Nanobody design against a Campylobacter fetus CDC27 family protein

The target is a CDC27 family protein from Campylobacter fetus, possibly a single domain of it, with this sequence: MIIKYAILLAEEFYKQNDYENAIKWAFTINSIDENEVKGWVIFAKAKYKIGKKEDALTVLNALQEKNISASIEELIEQIKKETL

The site is mostly helical, combining aromatic and small hydrophobic side chains with polar and charged ones.

The binder is a 124-residue nanobody that starts as: QVQLVESGGGLVQAGGSLKVSCAASGRTFSIYNVAWFRQAPGKEREFVSGIDFTDTTQYADSVKGRFTISRDNTKNTVSLQMDSLKPEDTAVYYCAAALVFGRRIDIAEKYDYWGQGTQVTVSS

All structures and outcomes here are model predictions, and none comes from an experiment. Residues are numbered sequentially along each chain, without an antibody numbering scheme, and mutations are always in the binder.

Initially, all three binding loops meet the target. In CDR1, Ser30 hydrogen-bonds to target Asp55, and Ile31 rests against target Phe43, Asp55 and Thr58. In CDR2, Phe53 meets target Phe27 and Phe43, while in CDR3, Leu99 and Phe101 both reach target Trp40. This design is the first running best. Each candidate is built on the running best, and its mutations carry forward only if it ranks higher.

1. Binder Ser30 hydrogen-bonds to target Asp55, Leu99 lies against target Trp40, and Arg103 grazes target Asn30. What do p.Ser30Glu, p.Leu99Ile and p.Arg103Gly do together? The candidate ranks about level with the start, which stays. Glu30 forms a salt bridge with target Lys47 but sits near the negative Asp55, so attraction and repulsion may cancel. Ile99 meets target Val59 and Ala62, and Gly103 brushes target Ser31.

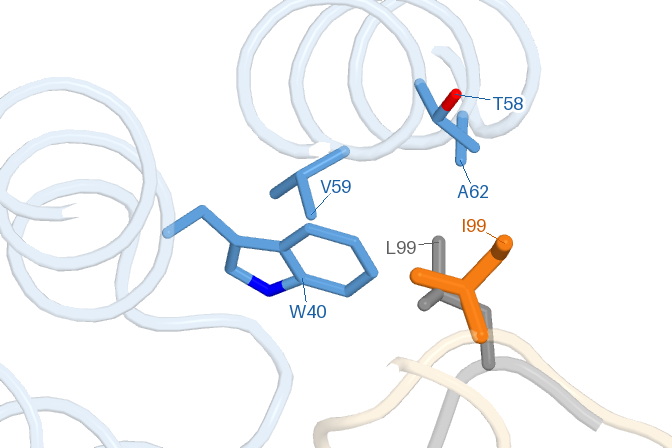
The p.Leu99Ile mutation, with the old side chain gray, the new one orange, and target Trp40, Thr58, Val59 and Ala62 blue. These views use one predicted model apiece and draw its polar contacts as dashes; the text follows the consensus of the predictions, so the two can differ.

2. Binder Arg27 and Arg103 lightly touch target Thr58 and Asn30, respectively, and Leu99 meets target Trp40. How does a candidate with p.Arg27Val, p.Leu99Tyr and p.Arg103Ser fare? It ranks lower. The nanobody cannot be placed reliably, so there are no new contacts to interpret. Tyrosine may be too bulky at 99, but any of the mutations could be responsible.

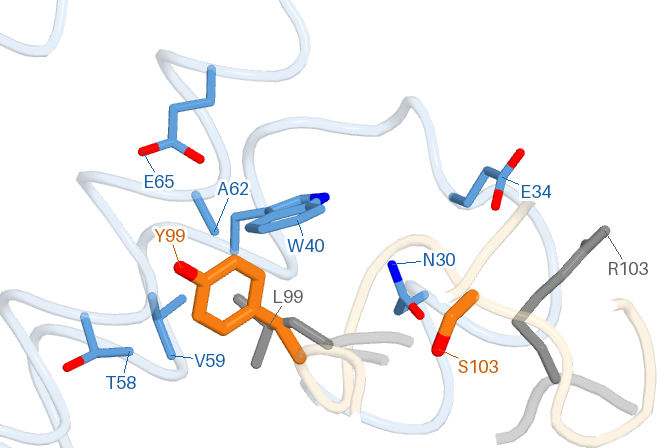
The p.Leu99Tyr and p.Arg103Ser mutations, with target residues including Asn30, Trp40 and Val59.

3. Binder Arg27 skims target Thr58, and Thr54 has no consistent partner. What follows from p.Arg27Tyr with p.Thr54Met? The ranking is essentially unchanged, and neither is kept. Tyr27 remains marginal, while the longer Met54 reaches target Lys24 and Phe27. Binder Val100 also gains contact with Phe27, but Leu99 leaves target Trp40, so gains and losses may balance.

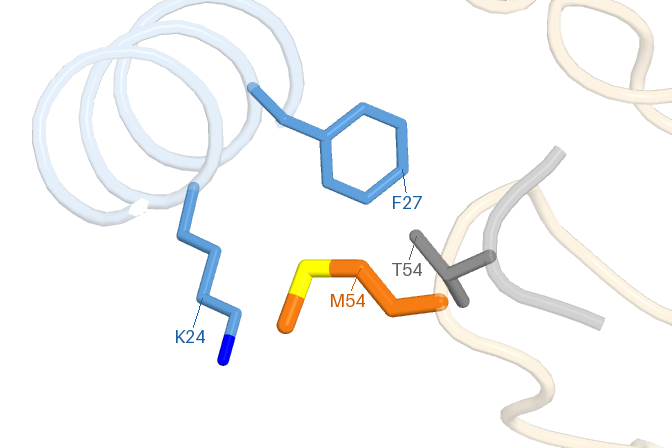
The p.Thr54Met mutation beside target Lys24 and Phe27.

4. Binder Leu99 leans on target Trp40. What happens with p.Leu99Val alone? This candidate ranks higher and becomes the running best. Val99 settles against target Val59 and Ala62 instead. Valine is one carbon smaller than leucine and branches closer to the backbone, which probably lets it fit snugly against these small hydrophobic side chains on the helix.

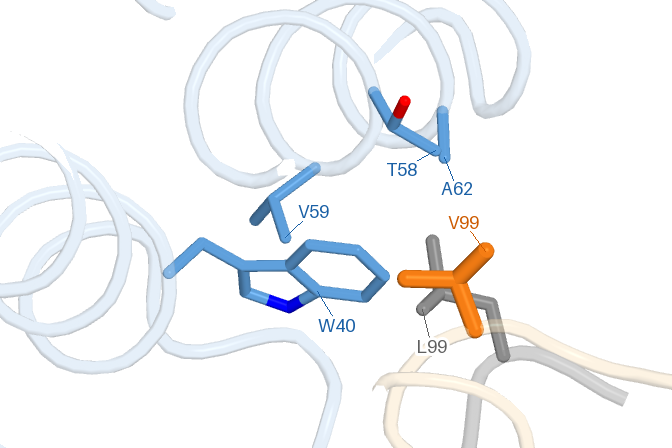
The p.Leu99Val mutation with target Trp40, Thr58, Val59 and Ala62.

5. With binder Val99 against target Val59 and Ala62, where does p.Val99Ile place the design? Lower than the running best. Ile99 keeps Val59 but exchanges Ala62 for target Thr58, and binder Tyr32 loses its own contact with that threonine. Isoleucine branches as valine does, so one extra carbon seems enough to disturb the packing shared by CDR1 and CDR3.

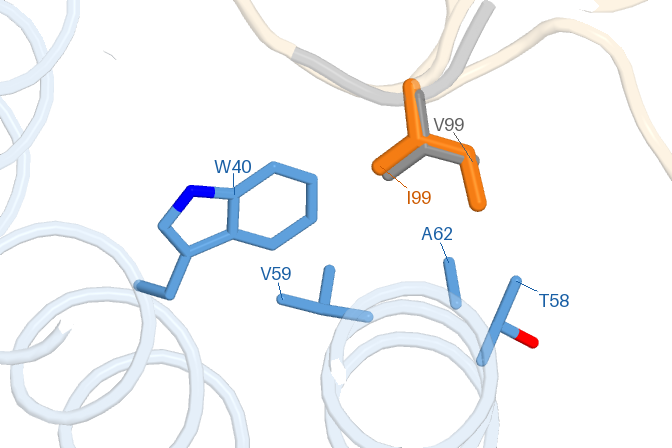
The p.Val99Ile mutation among target Trp40, Thr58, Val59 and Ala62.

6. Binder Val99 contacts target Val59 and Ala62, while Gly102 makes a backbone hydrogen bond to target Asn30. How do p.Val99Leu and p.Gly102Asn affect the ranking? The pair ranks lower. Leu99 returns to target Trp40, Asn102 only grazes Asn30, and binder Tyr32 again parts from target Thr58. Losing the valine fit and losing the hydrogen bond may both contribute.

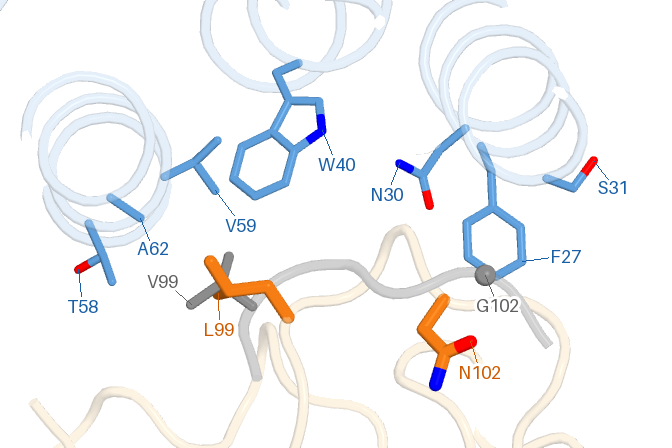
The p.Val99Leu and p.Gly102Asn mutations, with target residues including Asn30, Trp40, Val59 and Ala62.

7. In the running best, binder Arg27 forms a salt bridge with target Glu54 and a hydrogen bond with target Thr58. Binder Tyr32 also meets Thr58, and Thr54 brushes target Phe27. What comes of p.Arg27Tyr, p.Tyr32Ile and p.Thr54Tyr? The candidate ranks far lower, and its position on the target is uncertain. Removing both CDR1 side chains from around Thr58 is a plausible cause, though no single mutation can be blamed.

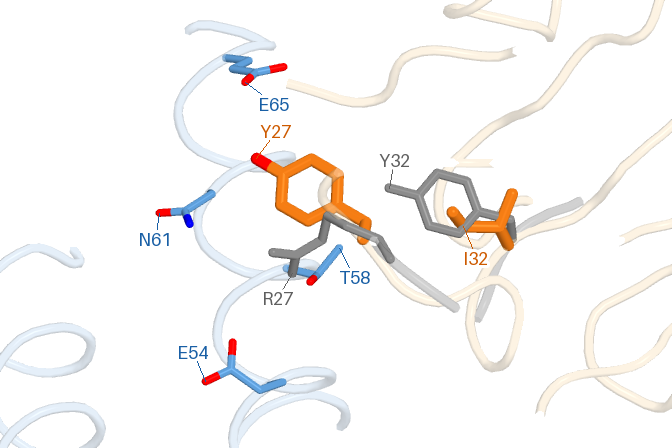
The p.Arg27Tyr and p.Tyr32Ile mutations with target Glu54, Thr58, Asn61 and Glu65.

8. Binder Val99 sits against target Val59 and Ala62, Gly102 hydrogen-bonds to target Asn30, and Asp106 has no lasting contact. What is the effect of p.Val99Leu, p.Gly102Asn and p.Asp106Gly? This combination ranks lower. Leu99 only skims target Thr58 and Ala62, binder Tyr32 loses Thr58, and neither Asn102 nor Gly106 engages the target consistently. The outcome resembles candidate 6, suggesting that glycine at 106 does little to offset the other two mutations.

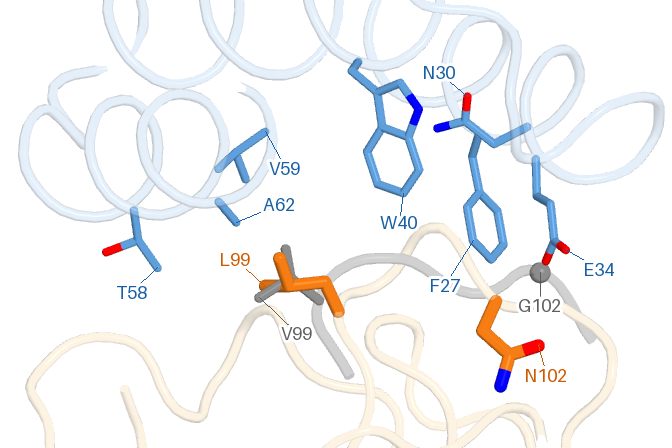
The p.Val99Leu and p.Gly102Asn mutations, with target residues including Asn30, Thr58 and Ala62.

9. Binder Ile31 contacts target Phe43, Asp55 and Thr58, Phe53 lies against target Phe27 and Phe43, and Thr54 just reaches Phe27. How does the design respond to p.Ile31Val, p.Phe53Met and p.Thr54Met? It ranks higher, and all three carry forward. Val31 adds target Val59 to the old contacts, Met53 keeps both rings, and Met54 spans target Ile23, Lys24 and Phe27. Binder Asp52 also meets Phe27, and Phe101 gains a backbone hydrogen bond to target Asn30. Flexible methionines may mould well to this aromatic surface, but the credit belongs to the set.

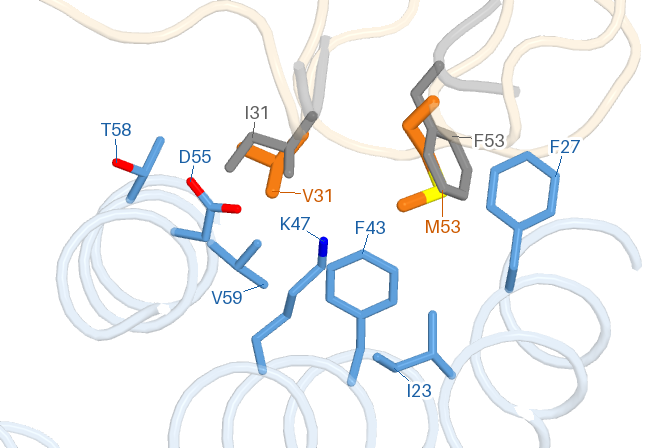
The p.Ile31Val and p.Phe53Met mutations, with target residues including Phe27, Phe43, Asp55 and Val59.

10. Binder Arg103 now lies along target Phe27. What does p.Arg103Ile do? It moves the design lower in the ranking. Ile103 makes only a glancing contact with target Ser31. The shorter, branched side chain probably cannot replace the packing that arginine's long chain offers the ring.

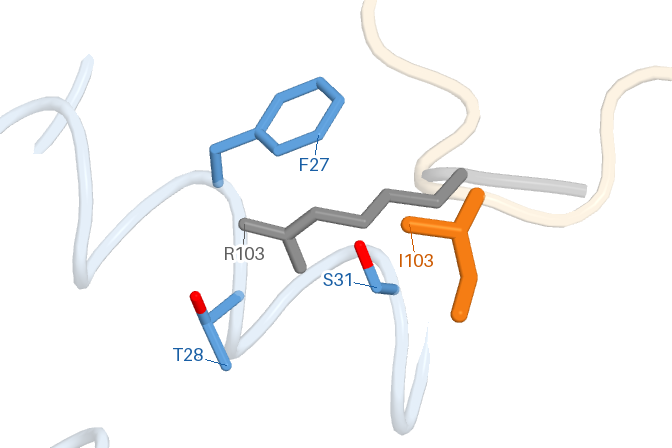
The p.Arg103Ile mutation with target Phe27, Thr28 and Ser31.

11. Binder Phe101 makes a backbone hydrogen bond to target Asn30, and Arg103 rests on target Phe27. Where does p.Phe101Leu combined with p.Arg103Ile rank? Higher, so both enter the running best. Leu101 nestles against target Asn30, Trp40 and Phe43, while Ile103 only brushes Phe27. Binder Met54 gains Phe43, although binder Val31, Asp52 and Val100 lose target Phe43, Phe27 and Asn30, respectively. Since p.Arg103Ile alone ranks lower, leucine is the likely source of the gain, perhaps by fitting more easily beside the target's rings.

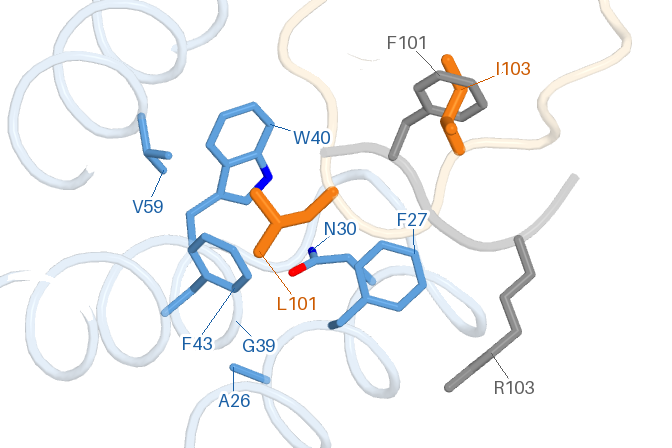
The p.Phe101Leu and p.Arg103Ile mutations, with target residues including Phe27, Asn30, Trp40 and Phe43.

12. Binder Val99 still meets target Val59 and Ala62. How does p.Val99Met compare? It ranks far lower. Met99 retains both partners and adds target Trp40 and Thr58, but binder Tyr32 loses Thr58, as it does when leucine or isoleucine replaces this valine. A larger side chain here appears to crowd the interface, even while touching more of the target.

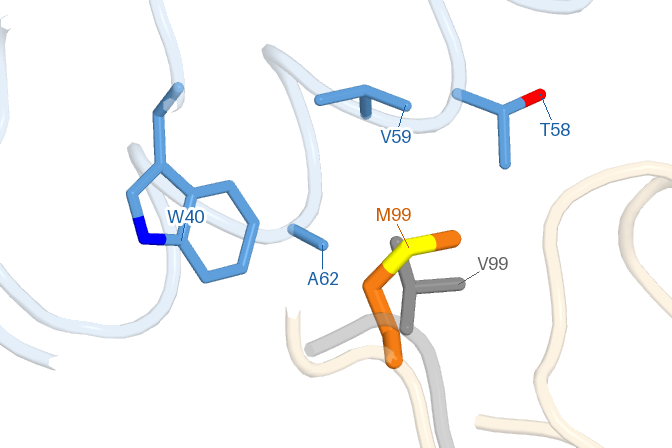
The p.Val99Met mutation with target Trp40, Thr58, Val59 and Ala62.

13. Binder Leu101 contacts target Asn30, Trp40 and Phe43, and Gly102 lightly touches target Phe27, Asn30 and Ser31. What results from p.Leu101Pro with p.Gly102Asn? A much lower rank. Pro101 keeps Asn30 and Trp40 but misses Phe43, Asn102 presses on Ser31, and binder Val100 gains Trp40. Proline restricts the backbone, and replacing glycine removes further freedom, so the loop may struggle to adopt its earlier shape.

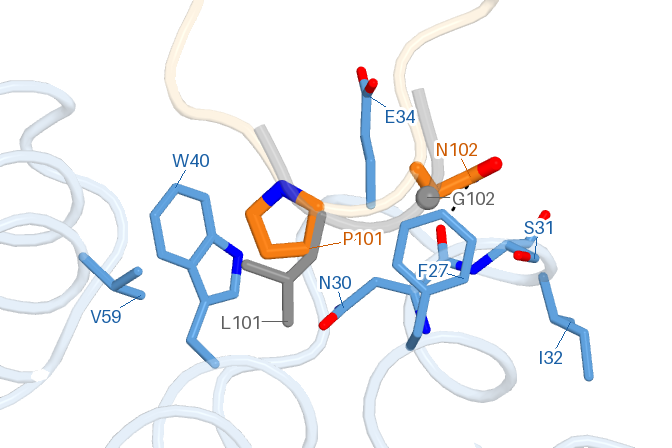
The p.Leu101Pro and p.Gly102Asn mutations, with target residues including Asn30, Ser31 and Trp40.

14. Binder Gly102 skims target Phe27, Asn30 and Ser31. What happens with p.Gly102Asp? The design ranks far lower than the running best. Asp102 brings a negative charge close to target Glu34, and binder Met54 loses target Phe43, although binder Asp52 and Leu101 gain Phe27. Charge repulsion probably contributes, possibly alongside the cost of fitting any side chain here.

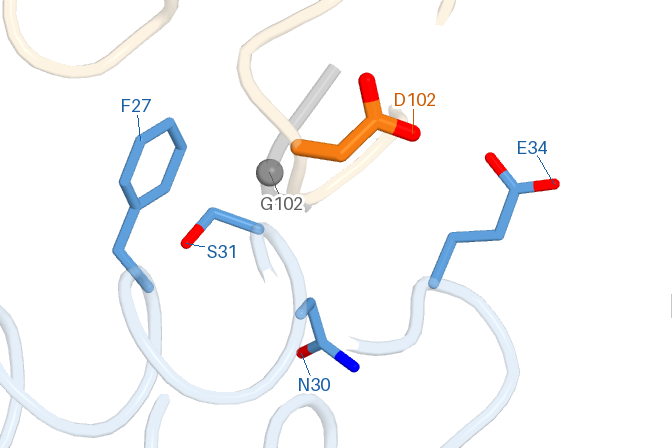
The p.Gly102Asp mutation with target Phe27, Asn30, Ser31 and Glu34.

15. Binder Leu101 sits among target Asn30, Trp40 and Phe43. How does p.Leu101Trp fare? This candidate ranks much lower. Trp101 keeps those partners and adds target Phe27 and Val59, and binder Thr28 gains target Asp55. However, binder Met54 loses target Ile23 and Phe43, suggesting that the large indole ring finds room at the expense of CDR2.

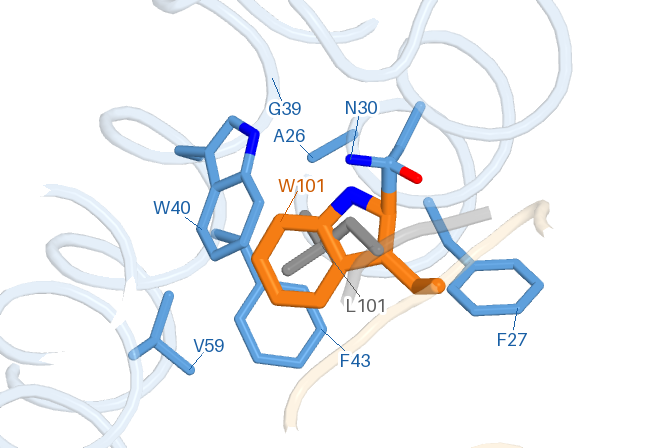
The p.Leu101Trp mutation, with target residues including Phe27, Trp40, Phe43 and Val59.

16. Binder Leu101 meets target Asn30, Trp40 and Phe43, while Asp112 forms a salt bridge with target Lys66. What do p.Leu101Phe and p.Asp112Tyr yield? Together they rank far lower. Phe101 has the same partners as leucine, but Tyr112 merely grazes Lys66, and binder Met54 loses Phe43. The missing charge pair and the added bulk at 101 could each matter, and this candidate cannot separate them.

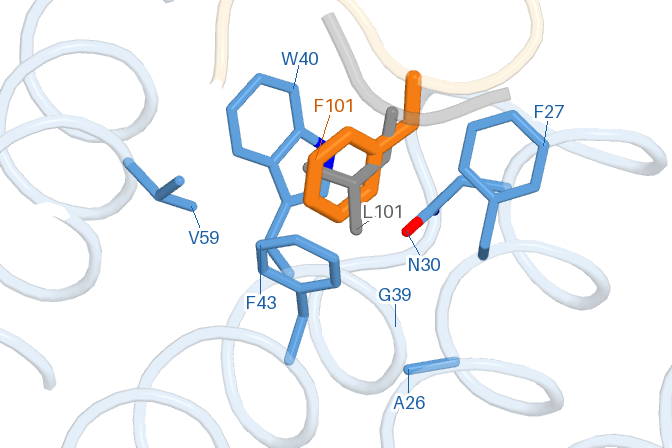
The p.Leu101Phe mutation, with target residues including Asn30, Trp40 and Phe43.

17. Binder Asp112 pairs with target Lys66. Where does p.Asp112Gln alone leave the design? Far lower in the ranking. Gln112 finds no stable partner, and binder Met54 loses target Phe43. Glutamine is polar but neutral, so this single mutation suggests that the negative charge matters, perhaps by helping to hold the whole nanobody in position.

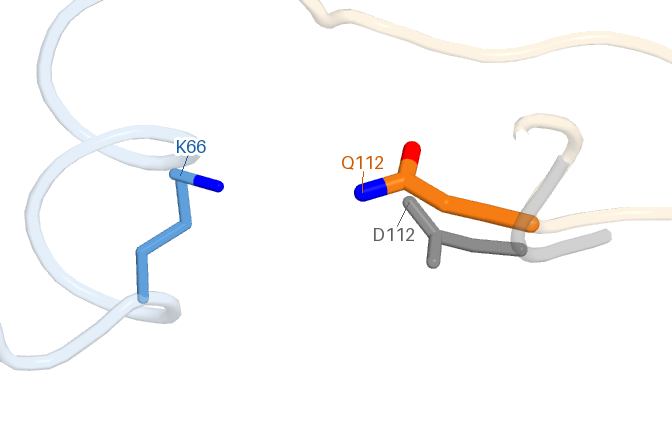
The p.Asp112Gln mutation with target Lys66.

18. Binder Arg27 brushes target Thr58, Leu101 contacts target Asn30, Trp40 and Phe43, and Gly102 grazes target Phe27, Asn30 and Ser31. What follows from p.Arg27Phe, p.Leu101Arg and p.Gly102Val? The trio ranks much lower. The new binder Phe27 has no consistent contact, while Val102 presses against glycine's former neighbours and Trp40. Arg101 lies near the positive target Lys66, whose salt bridge with binder Asp112 disappears. Repulsion and the loss of leucine's packing probably outweigh the added contacts.

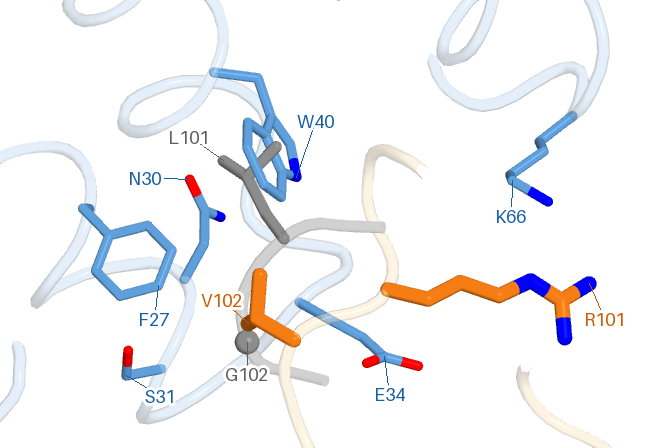
The p.Leu101Arg and p.Gly102Val mutations, with the old binder overlaid on the new pose and target residues including Asn30, Trp40 and Lys66.

19. Binder Gly102 lies lightly against target Phe27, Asn30 and Ser31. What does p.Gly102Asn do by itself? It ranks far lower. Asn102 hydrogen-bonds to the backbone of Asn30 and sits against Asn30 and Ser31, while binder Leu101 gains target Phe27. These contacts do not explain the drop. As the other replacements at 102 also occur in lower-ranking candidates, the loop may depend on glycine's small size or backbone freedom.

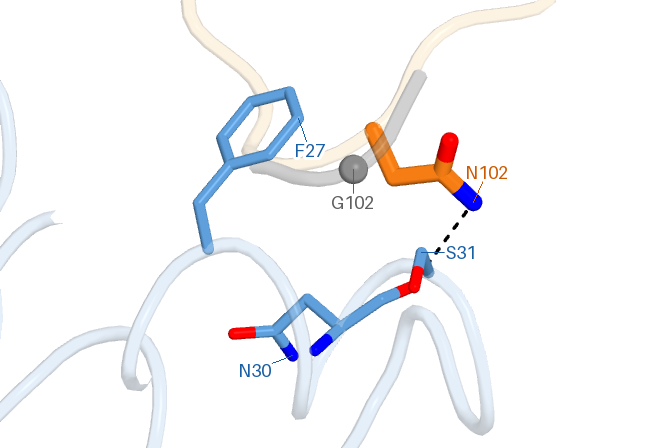
The p.Gly102Asn mutation with target Phe27, Asn30 and Ser31.

The overall best is candidate 11, which ranks far higher than the start and has a confidently predicted interface. It carries p.Ile31Val, p.Phe53Met, p.Thr54Met, p.Leu99Val, p.Phe101Leu and p.Arg103Ile.

Its sequence is: QVQLVESGGGLVQAGGSLKVSCAASGRTFSVYNVAWFRQAPGKEREFVSGIDMMDTTQYADSVKGRFTISRDNTKNTVSLQMDSLKPEDTAVYYCAAAVVLGIRIDIAEKYDYWGQGTQVTVSS

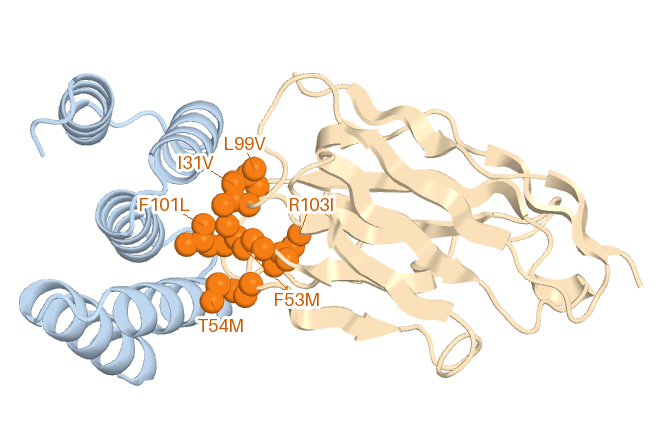
The whole final complex, with the target pale blue, the binder pale orange, and side chains that differ from the start as orange spheres.

Against this target, the predictions favor hydrophobic side chains of closely matched size. In CDR3, that means a small, branched valine at 99 against target Val59 and Ala62, and leucine at 101 against target Asn30, Trp40 and Phe43, followed by glycine at 102. Flexible methionines at binder 53 and 54 cover target Ile23, Phe27 and Phe43 between them, and are favored as a group with binder Val31, which meets target Asp55, Thr58 and Val59. Binder Tyr32 adds packing against Thr58, while Ile103 shows no benefit of its own.

Around this core, the favored design keeps complementary polar contacts. Binder Thr28 and Ser30 hydrogen-bond to target Asp55, binder Lys110 pairs with target Glu34, and binder Asp112 pairs with target Lys66. Of these, the acidic residue at 112 has the most direct support.

The predictions argue against enlarging binder Val99 or Leu101, replacing Gly102, neutralizing Asp112, or placing like charges beside target Glu34 or Lys66. They favor a side chain that fits while preserving its neighbours' key contacts over one that simply touches more of the target.